Designing a minibinder against a bacterial dihydroneopterin aldolase

The target is 7,8-dihydroneopterin aldolase from a candidate division Zixibacteria bacterium, an enzyme of folate biosynthesis. The chain studied here may be one domain of it.

Target sequence: MSDDRIRIRQIRVFGHHGVFVDEKTHGQIFEVDVELSVNTRQAGISDALSDTVDYVEVYHIVEHIVSGPSCALMETLAERIAGEIVRVFPVLEAMIRIRKPQVRMPGPVGVIEVEIRRRKA

The site mixes characters. Arg12, Val13 and Phe14 lie on one strand, Gln28 and Ile29 on another. Asp22, Thr25, His26, Glu63 and Ser67 sit in helices, while His16, Gly27 and the stretches around Pro101 to Val103 and Val109 to Gly110 are loops. So there is grease, there is charge, and there is exposed backbone.

The binder is a 64-residue minibinder that lays four strands and a loop against this site.

Starting binder sequence: RVEIKEQNGWVQTYIDFNGHQLVIILEEASGEWYAVVDSKHLRRITREQVPDIVERFYREAARQ

The two are predicted to dock like this:
């Protein structure tokens, strides 16, 4: 099994996810990292885009889901993103991290982050 | 019609007009600016572009 990875980090998308009413109405920036477990050897030899995962398409999936219908939890959002990626692309695993950089906490916190990993069924 | 929300080093200005919304966003730490219309297609912008973006938003929203 290859240890090769494709990473897209710090994708920023405006969305209305959250449990609080102002999160659902006002919205905020969500920040998403994607890491794909995929063998890149063939693409490295052929120099052909068709032999790898097009990270522009991955970006569009993330943007579409995060800017789409509201959900309460970052876990739900991450699940939807990971599920669509493993469904669409020939990857072994997708790792998704989601951050709410504007999060309000009862004390000083830099950032809250959820990370999941999902394998192709 | 105009609301400003400041939280955790971010400033968001919400402009609501004729059933449409423009949000202008500043990340204070980086000095980066963003705009989004009707919650779609977050765009990185410059501070200097803000007046034109606001004017265009009002003009386009008035046609709806």
């Amino acid at each position: 099994m290859s240890d090769d990875r494709i990473r897209i980090r710090q994708i920023r998308v405006f969305g209305h996810h959250g449990v609080f009413v102002d999160e659902k109405t006002h919205g905020q920036i969500f920040e998403v990292d994607v890491e794909l477990s995929v063998n890149t050897r063939q693409a490295g030899i052929s120099d052909a885009l068709s032999d790898t995962v097009d990270y522009v398409e991955v970006y569009h999936i993330v943007e579409h889901i995060v800017s789409g219908p509201s959900c309460a939890l970052m876990e739900t959002l991450a699940e939807r993103i990971a599920g669509e990626i493993v469904r669409v692309f020939p990857v072994l695993e997708a790792m998704i991290r989601i951050r709410k950089p504007q999060v309000r906490m009862p004390g000083p916190v830099g950032v809250i982050e959820v990370e999941i990993r999902r394998r192709k069924a | 019609r105009v609301e400003i929300k400041e939280q955790n080093g971010w400033v968001q200005t919400y402009i609501d007009f004729n059933g449409h919304q423009l949000v202008i966003i500043l990340e204070e730490a980086s000095g980066e600016w963003y705009a989004v219309v009707d919650s779609k297609h977050l765009r990185r912008i410059t501070r200097e572009q803000v007046p034109d973006i606001v004017e265009r938003f009002y003009r386009e929203a008035a046609r709806q």

Structures and binding effects alike are computed here, not measured by experiment. Each candidate alters the working design, meaning the best one so far, and replaces it only if it is predicted to bind better.

Problem: The first candidate makes two swaps, tyrosine 14 to histidine and leucine 42 to arginine. Tyr14, on the binder's second strand, packs against the target's His26 and hydrogen-bonds to the backbone of Gly27. Leu42, in a loop, packs on the target's Arg12, Val13 and Ile29. True or false: the pair costs the binder some of its binding?

Solution: True; a large loss is predicted, and the working design stays. The model finds no placement it trusts, so new contacts can't be read. A likely factor is charge: Arg42 brings a positive group to a spot beside the target's own Arg12.

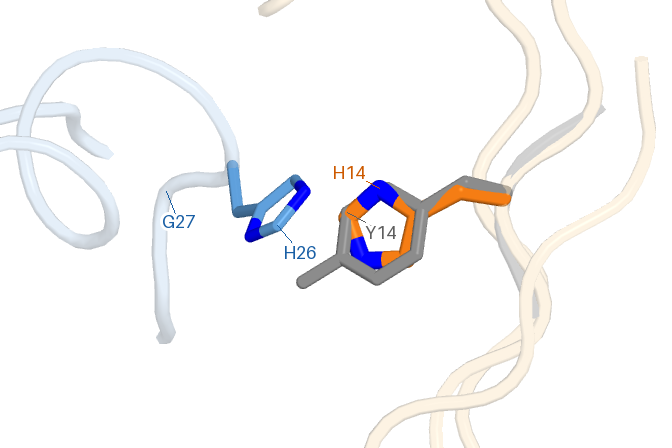
Tyrosine 14 to histidine near the target's His26 and Gly27, with the old side chain in gray, the new one in orange and the target in blue. Only one of the repeated predictions is pictured each time, with dashes for its possible hydrogen bonds; a bond that most other predictions lack is treated as absent in the text.

Problem: Next come glutamate 3 to glutamine, valine 23 to alanine and leucine 42 to tyrosine. Glu3 hydrogen-bonds to the target's His26, Val23 packs on Phe14, and Leu42 covers Arg12, Val13 and Ile29. Claim: this variant is a better binder than the working design. Agree or disagree?

Solution: Disagree; it is predicted to bind far worse, and is set aside. Again the pose is too uncertain to show contacts. Alanine is smaller than valine, so it probably covers less of Phe14, but the three effects can't be separated.

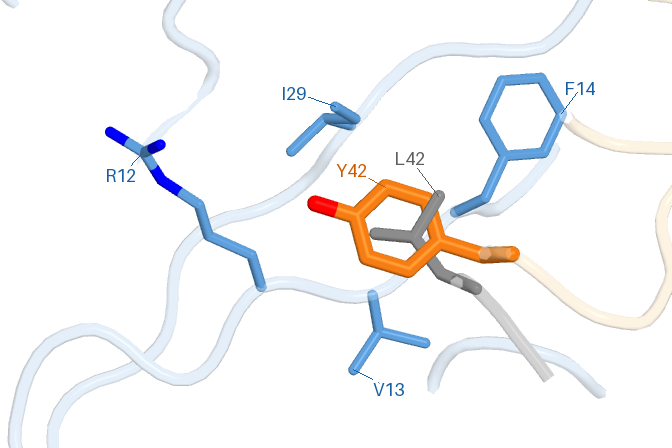
Leucine 42 to tyrosine, with the target's Arg12, Val13, Phe14 and Ile29.

Problem: Now two gentle swaps, valine 36 to leucine and leucine 42 to valine. Val36, on the fourth strand, packs on the target's Phe14; Leu42 has its usual three neighbors. Predict the consequence for target engagement.

Solution: Probably weaker engagement, so the working design is unchanged. Leu36 keeps Phe14, and Val42 touches Val13, Phe14 and Ile29 but no longer Arg12. Elsewhere, the binder's Val23 loses Phe14 and Ser39 loses its hydrogen bond to His16. Perhaps even small changes in size disturb this greasy packing.

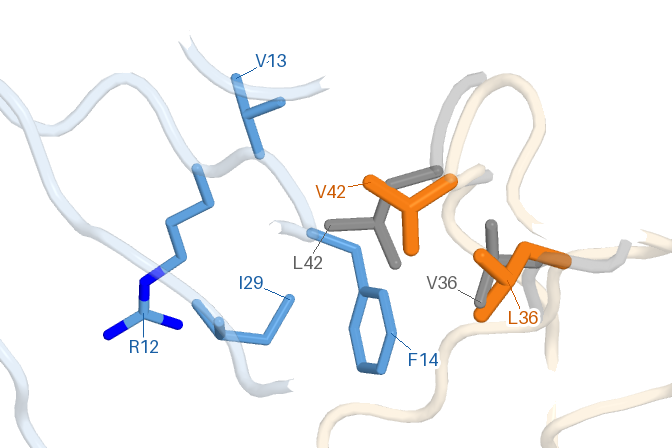
Leucine 42 to valine and valine 36 to leucine, with the target's Arg12, Val13, Phe14 and Ile29.

Problem: The next candidate carries asparagine 8 to methionine, tyrosine 14 to threonine and glutamate 27 to tryptophan. Asn8 hydrogen-bonds to the backbone of the target's Pro101, Tyr14 holds His26 and Gly27, and Glu27 forms a salt bridge with Arg12. Is this a neutral change as far as binding goes?

Solution: No, it is predicted to be detrimental, and it isn't kept. Met8 only grazes the loop from Pro101 to Arg104 and Val109, Thr14 has no lasting contact, and Trp27 makes slight contact with Arg12. Gln12 gains contacts with Phe14 and the His26 backbone, evidently not enough. One plausible cost is that tryptophan has no charge to offer Arg12.

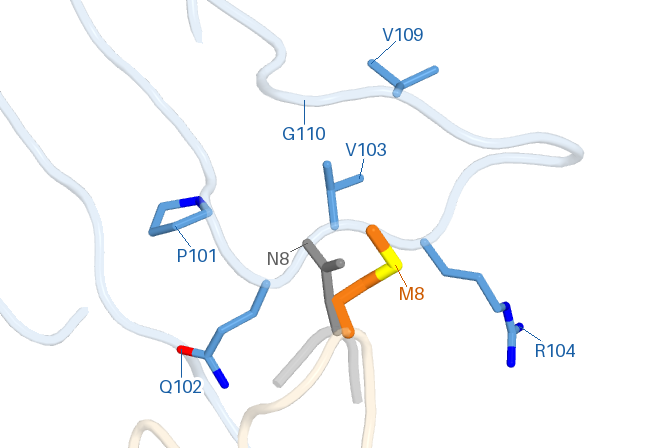
Asparagine 8 to methionine, with the target's Pro101, Gln102, Val103, Arg104, Val109 and Gly110.

Problem: Consider lysine 5 to asparagine with tyrosine 34 to proline. Lys5 forms a salt bridge with the target's Asp22, though it also sits near the like-charged Arg104. Tyr34 hydrogen-bonds to Arg12 and packs on Ile29. Is the binder likely to become stickier toward the target?

Solution: No, it is likely less sticky, and the working design stands. The modelled pose is too unsure to list contacts. Asparagine is uncharged, so it can't replace the salt bridge to Asp22, which may be part of the loss.

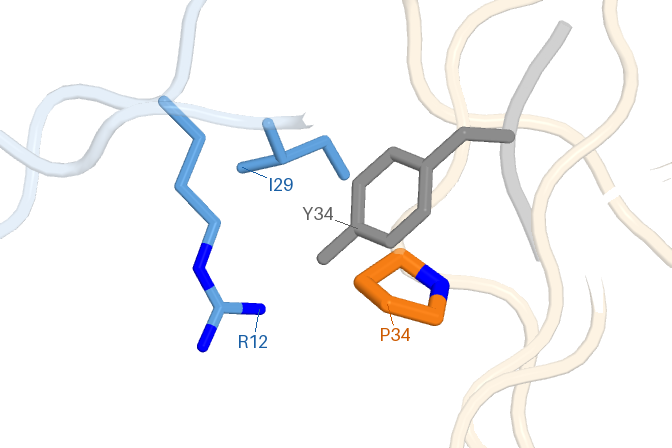
Tyrosine 34 to proline, with the target's Arg12 and Ile29.

Problem: Three swaps arrive together: asparagine 8 to phenylalanine, tyrosine 14 to arginine and leucine 42 to isoleucine. The old residues touch the Pro101 backbone, His26 with Gly27, and the Arg12, Val13 and Ile29 patch. True or false: binding suffers?

Solution: True, binding is predicted to weaken, and the candidate is dropped. No contact can be read with confidence. Isoleucine is as greasy as leucine, so lost greasiness at position 42 is an unlikely explanation; beyond that, the culprit stays unknown.

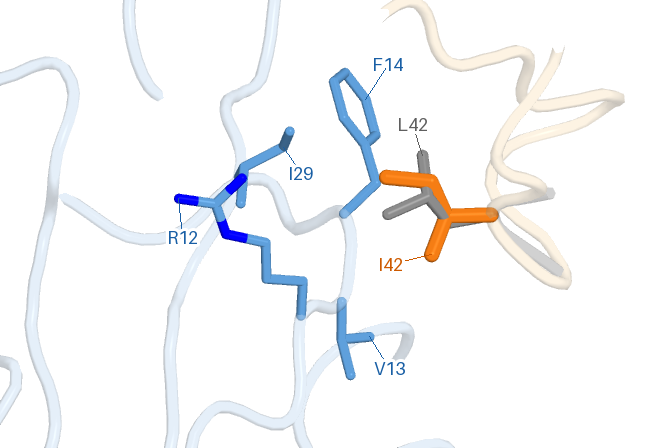
Leucine 42 to isoleucine, with the target's Arg12, Val13, Phe14 and Ile29.

Problem: Here aspartate 16 goes to tryptophan and serine 39 to glycine. Asp16, on the second strand, has no steady contact with the target; Ser39, in a loop, hydrogen-bonds to His16. Claim: this variant binds better than the working design. Agree or disagree?

Solution: Agree; better binding is predicted, and this becomes the working design. Trp16 now packs on the target's His26, while Gly39 merely skims Phe14, His16 and Ser67. Gln21 and Lys40 gain hydrogen bonds to the backbones of His26 and Ser67. The likely benefit is a broad aromatic surface where there was no contact, though the two swaps aren't separated.

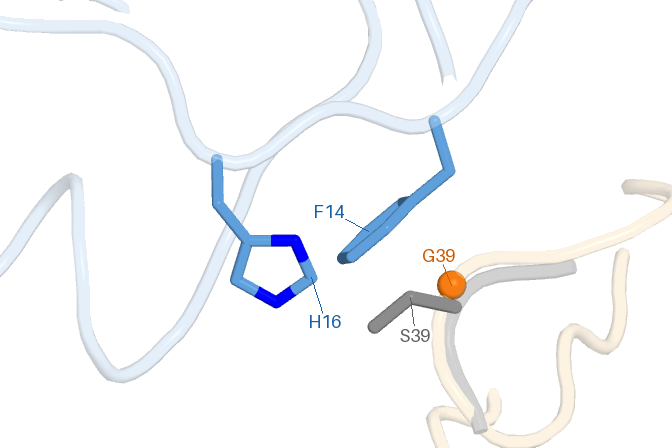
Serine 39 to glycine, with the target's Phe14 and His16.

Problem: Building on that, take glutamine 21 to leucine, glutamate 27 to leucine and tyrosine 34 to glutamate. Gln21 bonds to the His26 backbone, Glu27 pairs with Arg12, and Tyr34 hydrogen-bonds to Arg12 as well. What happens to target engagement?

Solution: Probably much weaker engagement, so the swaps are discarded. The pose is not reliable enough to describe. Leucine can neither hydrogen-bond nor carry charge through its side chain, so two polar links are probably lost.

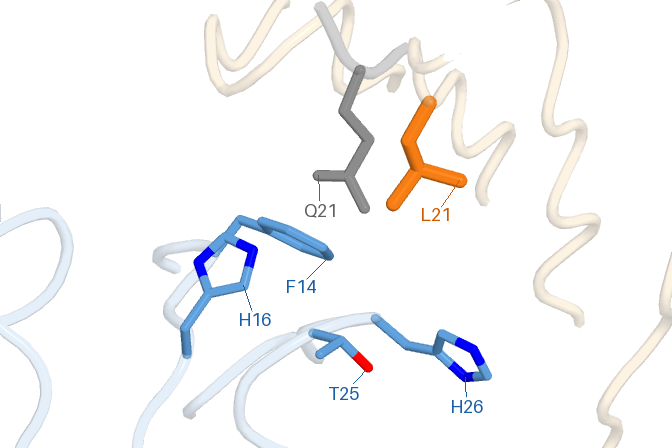
Glutamine 21 to leucine, with the target's Phe14, His16, Thr25 and His26.

Problem: Glutamate 3 to glutamine returns, now with tyrosine 14 to leucine and valine 36 to methionine. Glu3 and Tyr14 both meet the target's His26, Tyr14 also bonds to the Gly27 backbone, and Val36 packs on Phe14. Is the change neutral for binding?

Solution: No, it is predicted to be strongly detrimental, and the working design remains. Yet Gln3 and Leu14 still touch His26, Met36 still touches Phe14, Gln12 takes up the Gly27 backbone, and Glu32 gains a salt bridge with Arg12. Hydrogen bonds from Gln7, Gln21 and Lys40 disappear. These contacts alone don't fully explain so large a drop.

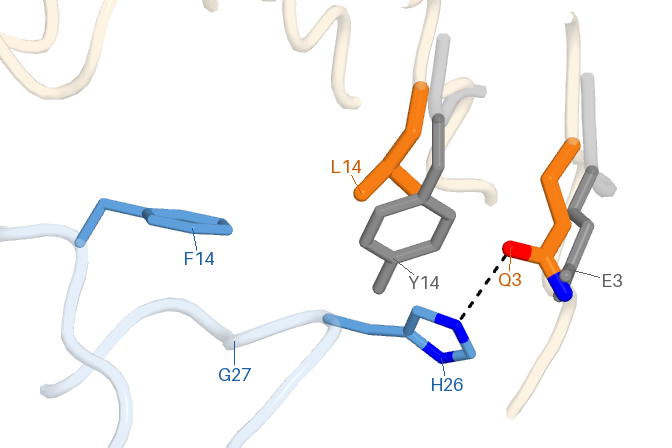
Tyrosine 14 to leucine and glutamate 3 to glutamine, with the target's Phe14, His26 and Gly27.

Problem: Now tryptophan 10 to arginine and glutamine 21 to histidine. Trp10, on the second strand, packs on the target's Ile29, Pro101 and Gln102; Gln21 holds the His26 backbone. Is this binder likely to be stickier?

Solution: No, it is likely far less sticky, and nothing is carried forward. No trustworthy contacts emerge. Arginine is charged and lacks the aromatic surface of tryptophan, a poor exchange beside Ile29 and Pro101.

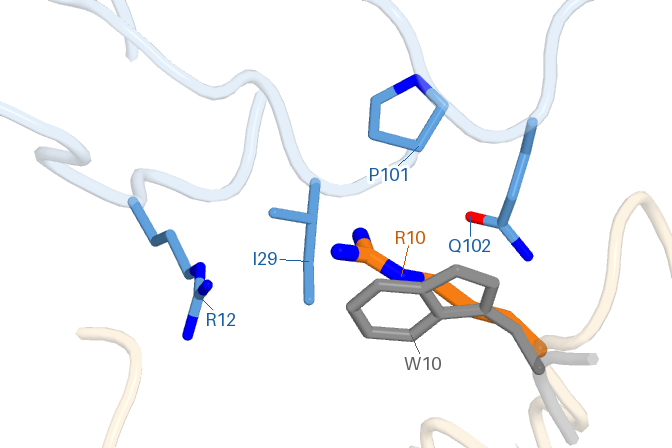
Tryptophan 10 to arginine, with the target's Arg12, Ile29, Pro101 and Gln102.

Problem: Next, glutamine 7 to methionine and asparagine 8 to aspartate. Gln7, on the first strand, hydrogen-bonds to the Gln102 backbone and to Arg104, and packs on Arg104. Asn8 now lies only loosely against Pro101, Gln102 and Val103. True or false: the pair costs binding?

Solution: False; binding is predicted to be about equal, and the working design is kept. Met7 has only passing contact with Gln102 and Arg104, and Asp8 has nothing steady. The polar contacts given up may therefore contribute little here.

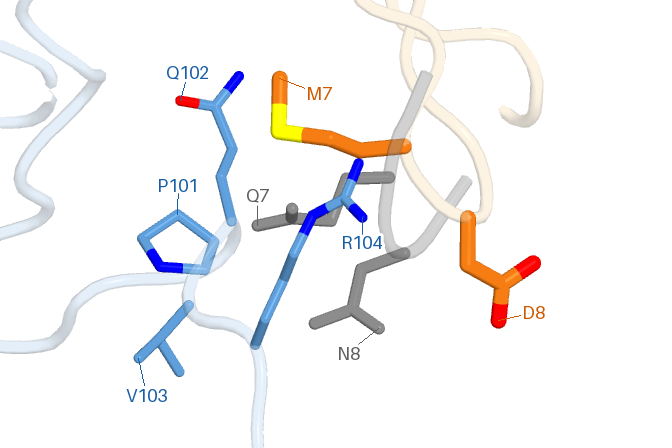
Glutamine 7 to methionine and asparagine 8 to aspartate, with the target's Pro101, Gln102, Val103 and Arg104.

Problem: Position 7 again, this time glutamine to asparagine, along with glutamine 12 to tyrosine. Gln7 has the contacts just described, and Gln12 hydrogen-bonds to the target's Gln102. Claim: the result is a better binder. Agree or disagree?

Solution: Agree, it is predicted to bind better, and both swaps join the working design. Asn7 packs on Gln102 and bonds to the Val103 backbone. Tyr12 packs on Gln28 and Gln102 and bonds to the Ile29 backbone. Glu32 also pairs with Arg12, and Tyr34 packs on Ile29. Tyrosine probably helps by joining an aromatic face to a polar hydroxyl.

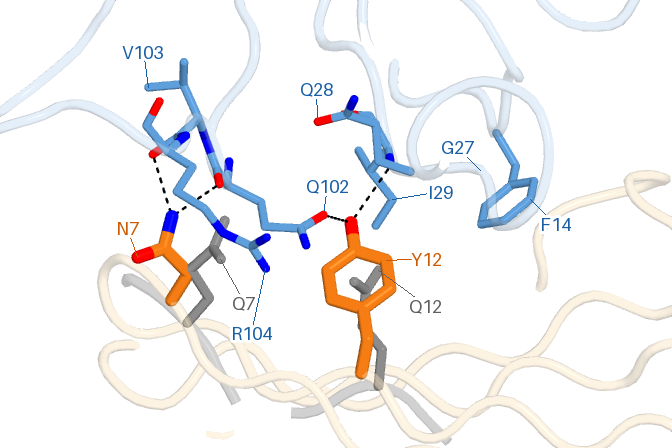
Glutamine 12 to tyrosine and glutamine 7 to asparagine, with the target's Phe14, Gly27, Gln28, Ile29, Gln102, Val103 and Arg104.

Problem: What follows from asparagine 7 to serine and alanine 29 to serine? Asn7 touches Gln102 and the Val103 backbone; Ala29, in a loop, has no steady contact with the target. Predict the effect on engagement.

Solution: Probably no change in engagement, so the working design stays put. Ser7 still packs on Gln102 but drops the Val103 bond, Ser29 touches nothing lasting, and Leu42 loses Val13. Serine is small and polar, which seems to be tolerable at position 7.

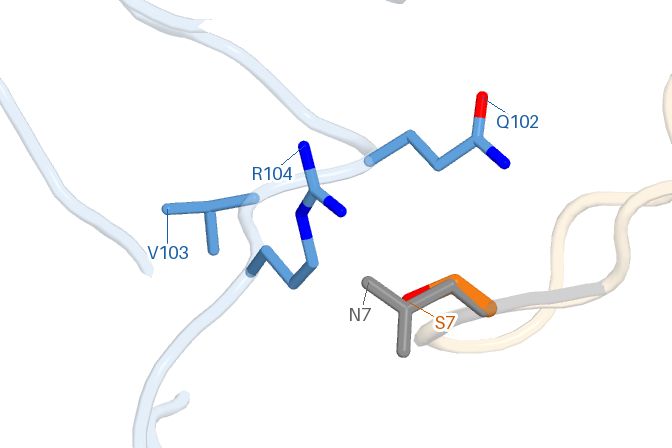
Asparagine 7 to serine, with the target's Gln102, Val103 and Arg104.

Problem: Two tryptophans are replaced: tryptophan 10 to isoleucine and tryptophan 16 to asparagine. Trp10 packs on the target's Arg12, Ile29 and Pro101, and Trp16 on His26. Is that neutral?

Solution: No, it is predicted to be severely detrimental, and it is rejected. Ile10 keeps only Pro101, and Asn16 has no steady contact. Asn8 gains the Gly110 backbone and Tyr12 gains Phe14, but Gln21 loses the His26 backbone and Tyr34 loses Ile29. The likely reason is lost aromatic surface, though the shares of the two positions are unknown.

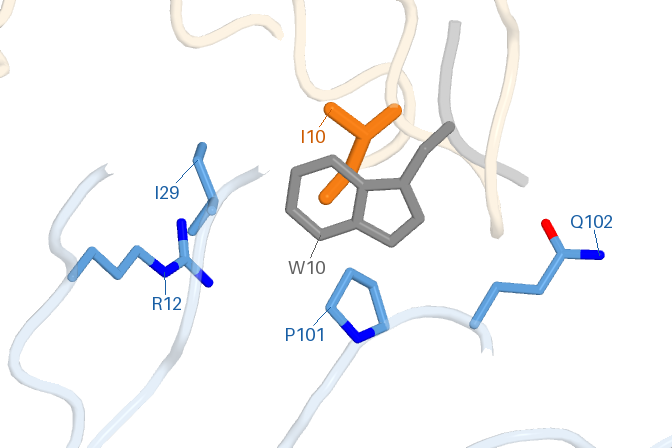
Tryptophan 10 to isoleucine, with the target's Arg12, Ile29, Pro101 and Gln102.

Problem: Glutamate 27 to lysine and leucine 42 to lysine come next. Glu27 forms the salt bridge with the target's Arg12, and Leu42 packs on Arg12, Val13 and Ile29. Does the binder get stickier?

Solution: No, it is likely much less sticky, and the working design holds. The contacts can't be read confidently, but the charge is plain: both lysines are positive, and both positions face Arg12, so repulsion is a reasonable inference.

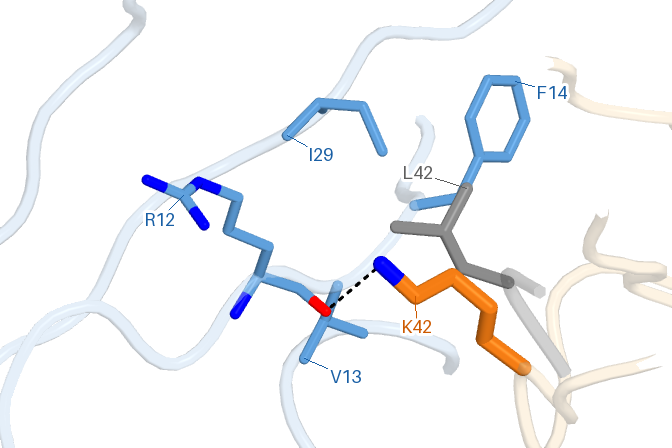
Leucine 42 to lysine, with the target's Arg12, Val13, Phe14 and Ile29.

Problem: Asparagine 7 to serine reappears, now with arginine 1 to methionine and arginine 63 to asparagine. Asn7 has its Gln102 and Val103 contacts; Arg1 and Arg63, near the chain's two ends, have no steady contact. True or false: this costs the binder some binding?

Solution: False; it is predicted to gain binding, and all three swaps are carried forward. Ser7 packs on Gln102, while Met1 and Asn63 still touch nothing lasting. The contacts don't explain the gain.

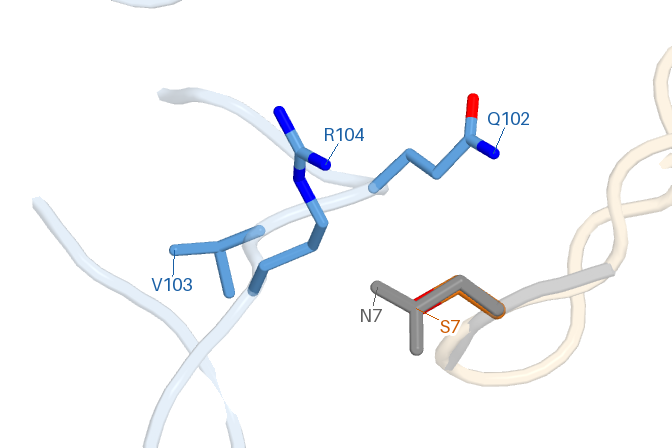
Asparagine 7 to serine, with the target's Gln102, Val103 and Arg104.

Problem: Two earlier swaps are undone, methionine 1 to arginine and glycine 39 to serine, and lysine 5 goes to valine. Met1 has no steady contact, Gly39 only brushes Phe14, His16 and Ser67, and Lys5 pairs with the target's Asp22 and packs on His26. Claim: this beats the working design. Agree or disagree?

Solution: Disagree; it is predicted to bind worse, and is not adopted. Ser39 does regain His16, and His41 bonds to Glu63, but Val5 has only a faint contact with Gln102 and Leu42 loses Val13. Valine has no charge for Asp22, which probably matters.

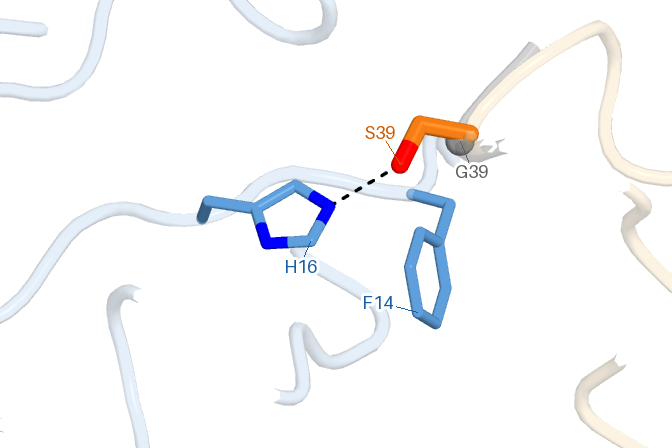
Glycine 39 to serine, with the target's Phe14 and His16.

Problem: Last, asparagine 8 to lysine, tyrosine 12 to glutamine and leucine 42 to tyrosine. Asn8 holds the Pro101 backbone, Tyr12 covers Gln28 and Gln102 and bonds to the Ile29 backbone, and Leu42 has its usual patch. What is the consequence for engagement?

Solution: Probably far weaker engagement, so the working design survives. Lys8 bonds to the Val103 and Val109 backbones, Gln12 keeps only Gln102, and Tyr42 packs on Arg12, Phe14 and Ile29. Ser7 and Gln21 gain hydrogen bonds, but Trp10 loses Pro101 and Tyr34 loses Arg12. Glutamine lacks tyrosine's aromatic surface, a likely part of the cost.

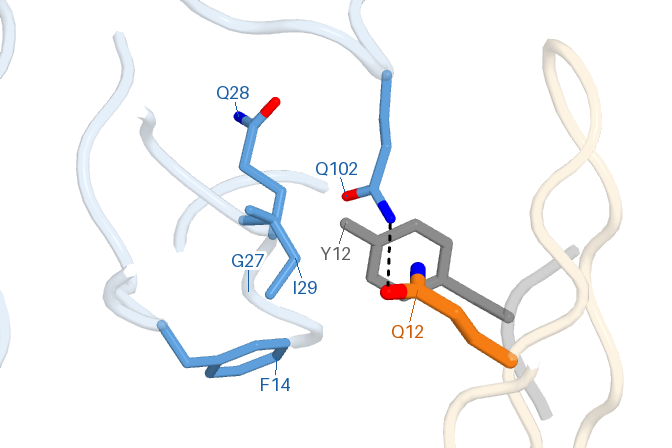
Tyrosine 12 to glutamine, with the target's Phe14, Gly27, Gln28, Ile29 and Gln102.

The best design overall is therefore the one carrying Met1, Ser7, Tyr12, Trp16, Gly39 and Asn63, and it is predicted to bind far better than the starting binder.

Final binder sequence: MVEIKESNGWVYTYIWFNGHQLVIILEEASGEWYAVVDGKHLRRITREQVPDIVERFYREAANQ

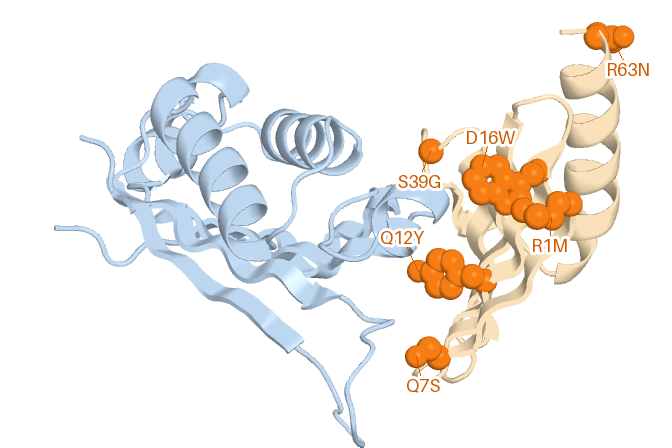
The whole final complex, with the target in pale blue, the binder in pale orange and the side chains that differ from the start as orange spheres.

What does this target want from a binder? The predictions favor aromatic residues along the second strand: Trp10 over Ile29 and Pro101, Tyr12 by Gln28 and Gln102, and Tyr14 and Trp16 against His26. They favor greasy side chains at 23, 25 and 36 for Phe14, and leucine at 42, where arginine, lysine, tyrosine, valine and isoleucine all appear in weaker candidates. They favor a negative residue at 27 facing Arg12, a positive one at 5 facing Asp22, tyrosine at 34, and glutamine at 21 for the His26 backbone. Position 7 is forgiving, with small polar residues acceptable. What to avoid is added positive charge near Arg12, and the loss of aromatic surface beside Ile29 and Pro101. Keep some doubt, though: every candidate combines swaps, so these lessons rest on patterns across candidates, not on any residue tested alone.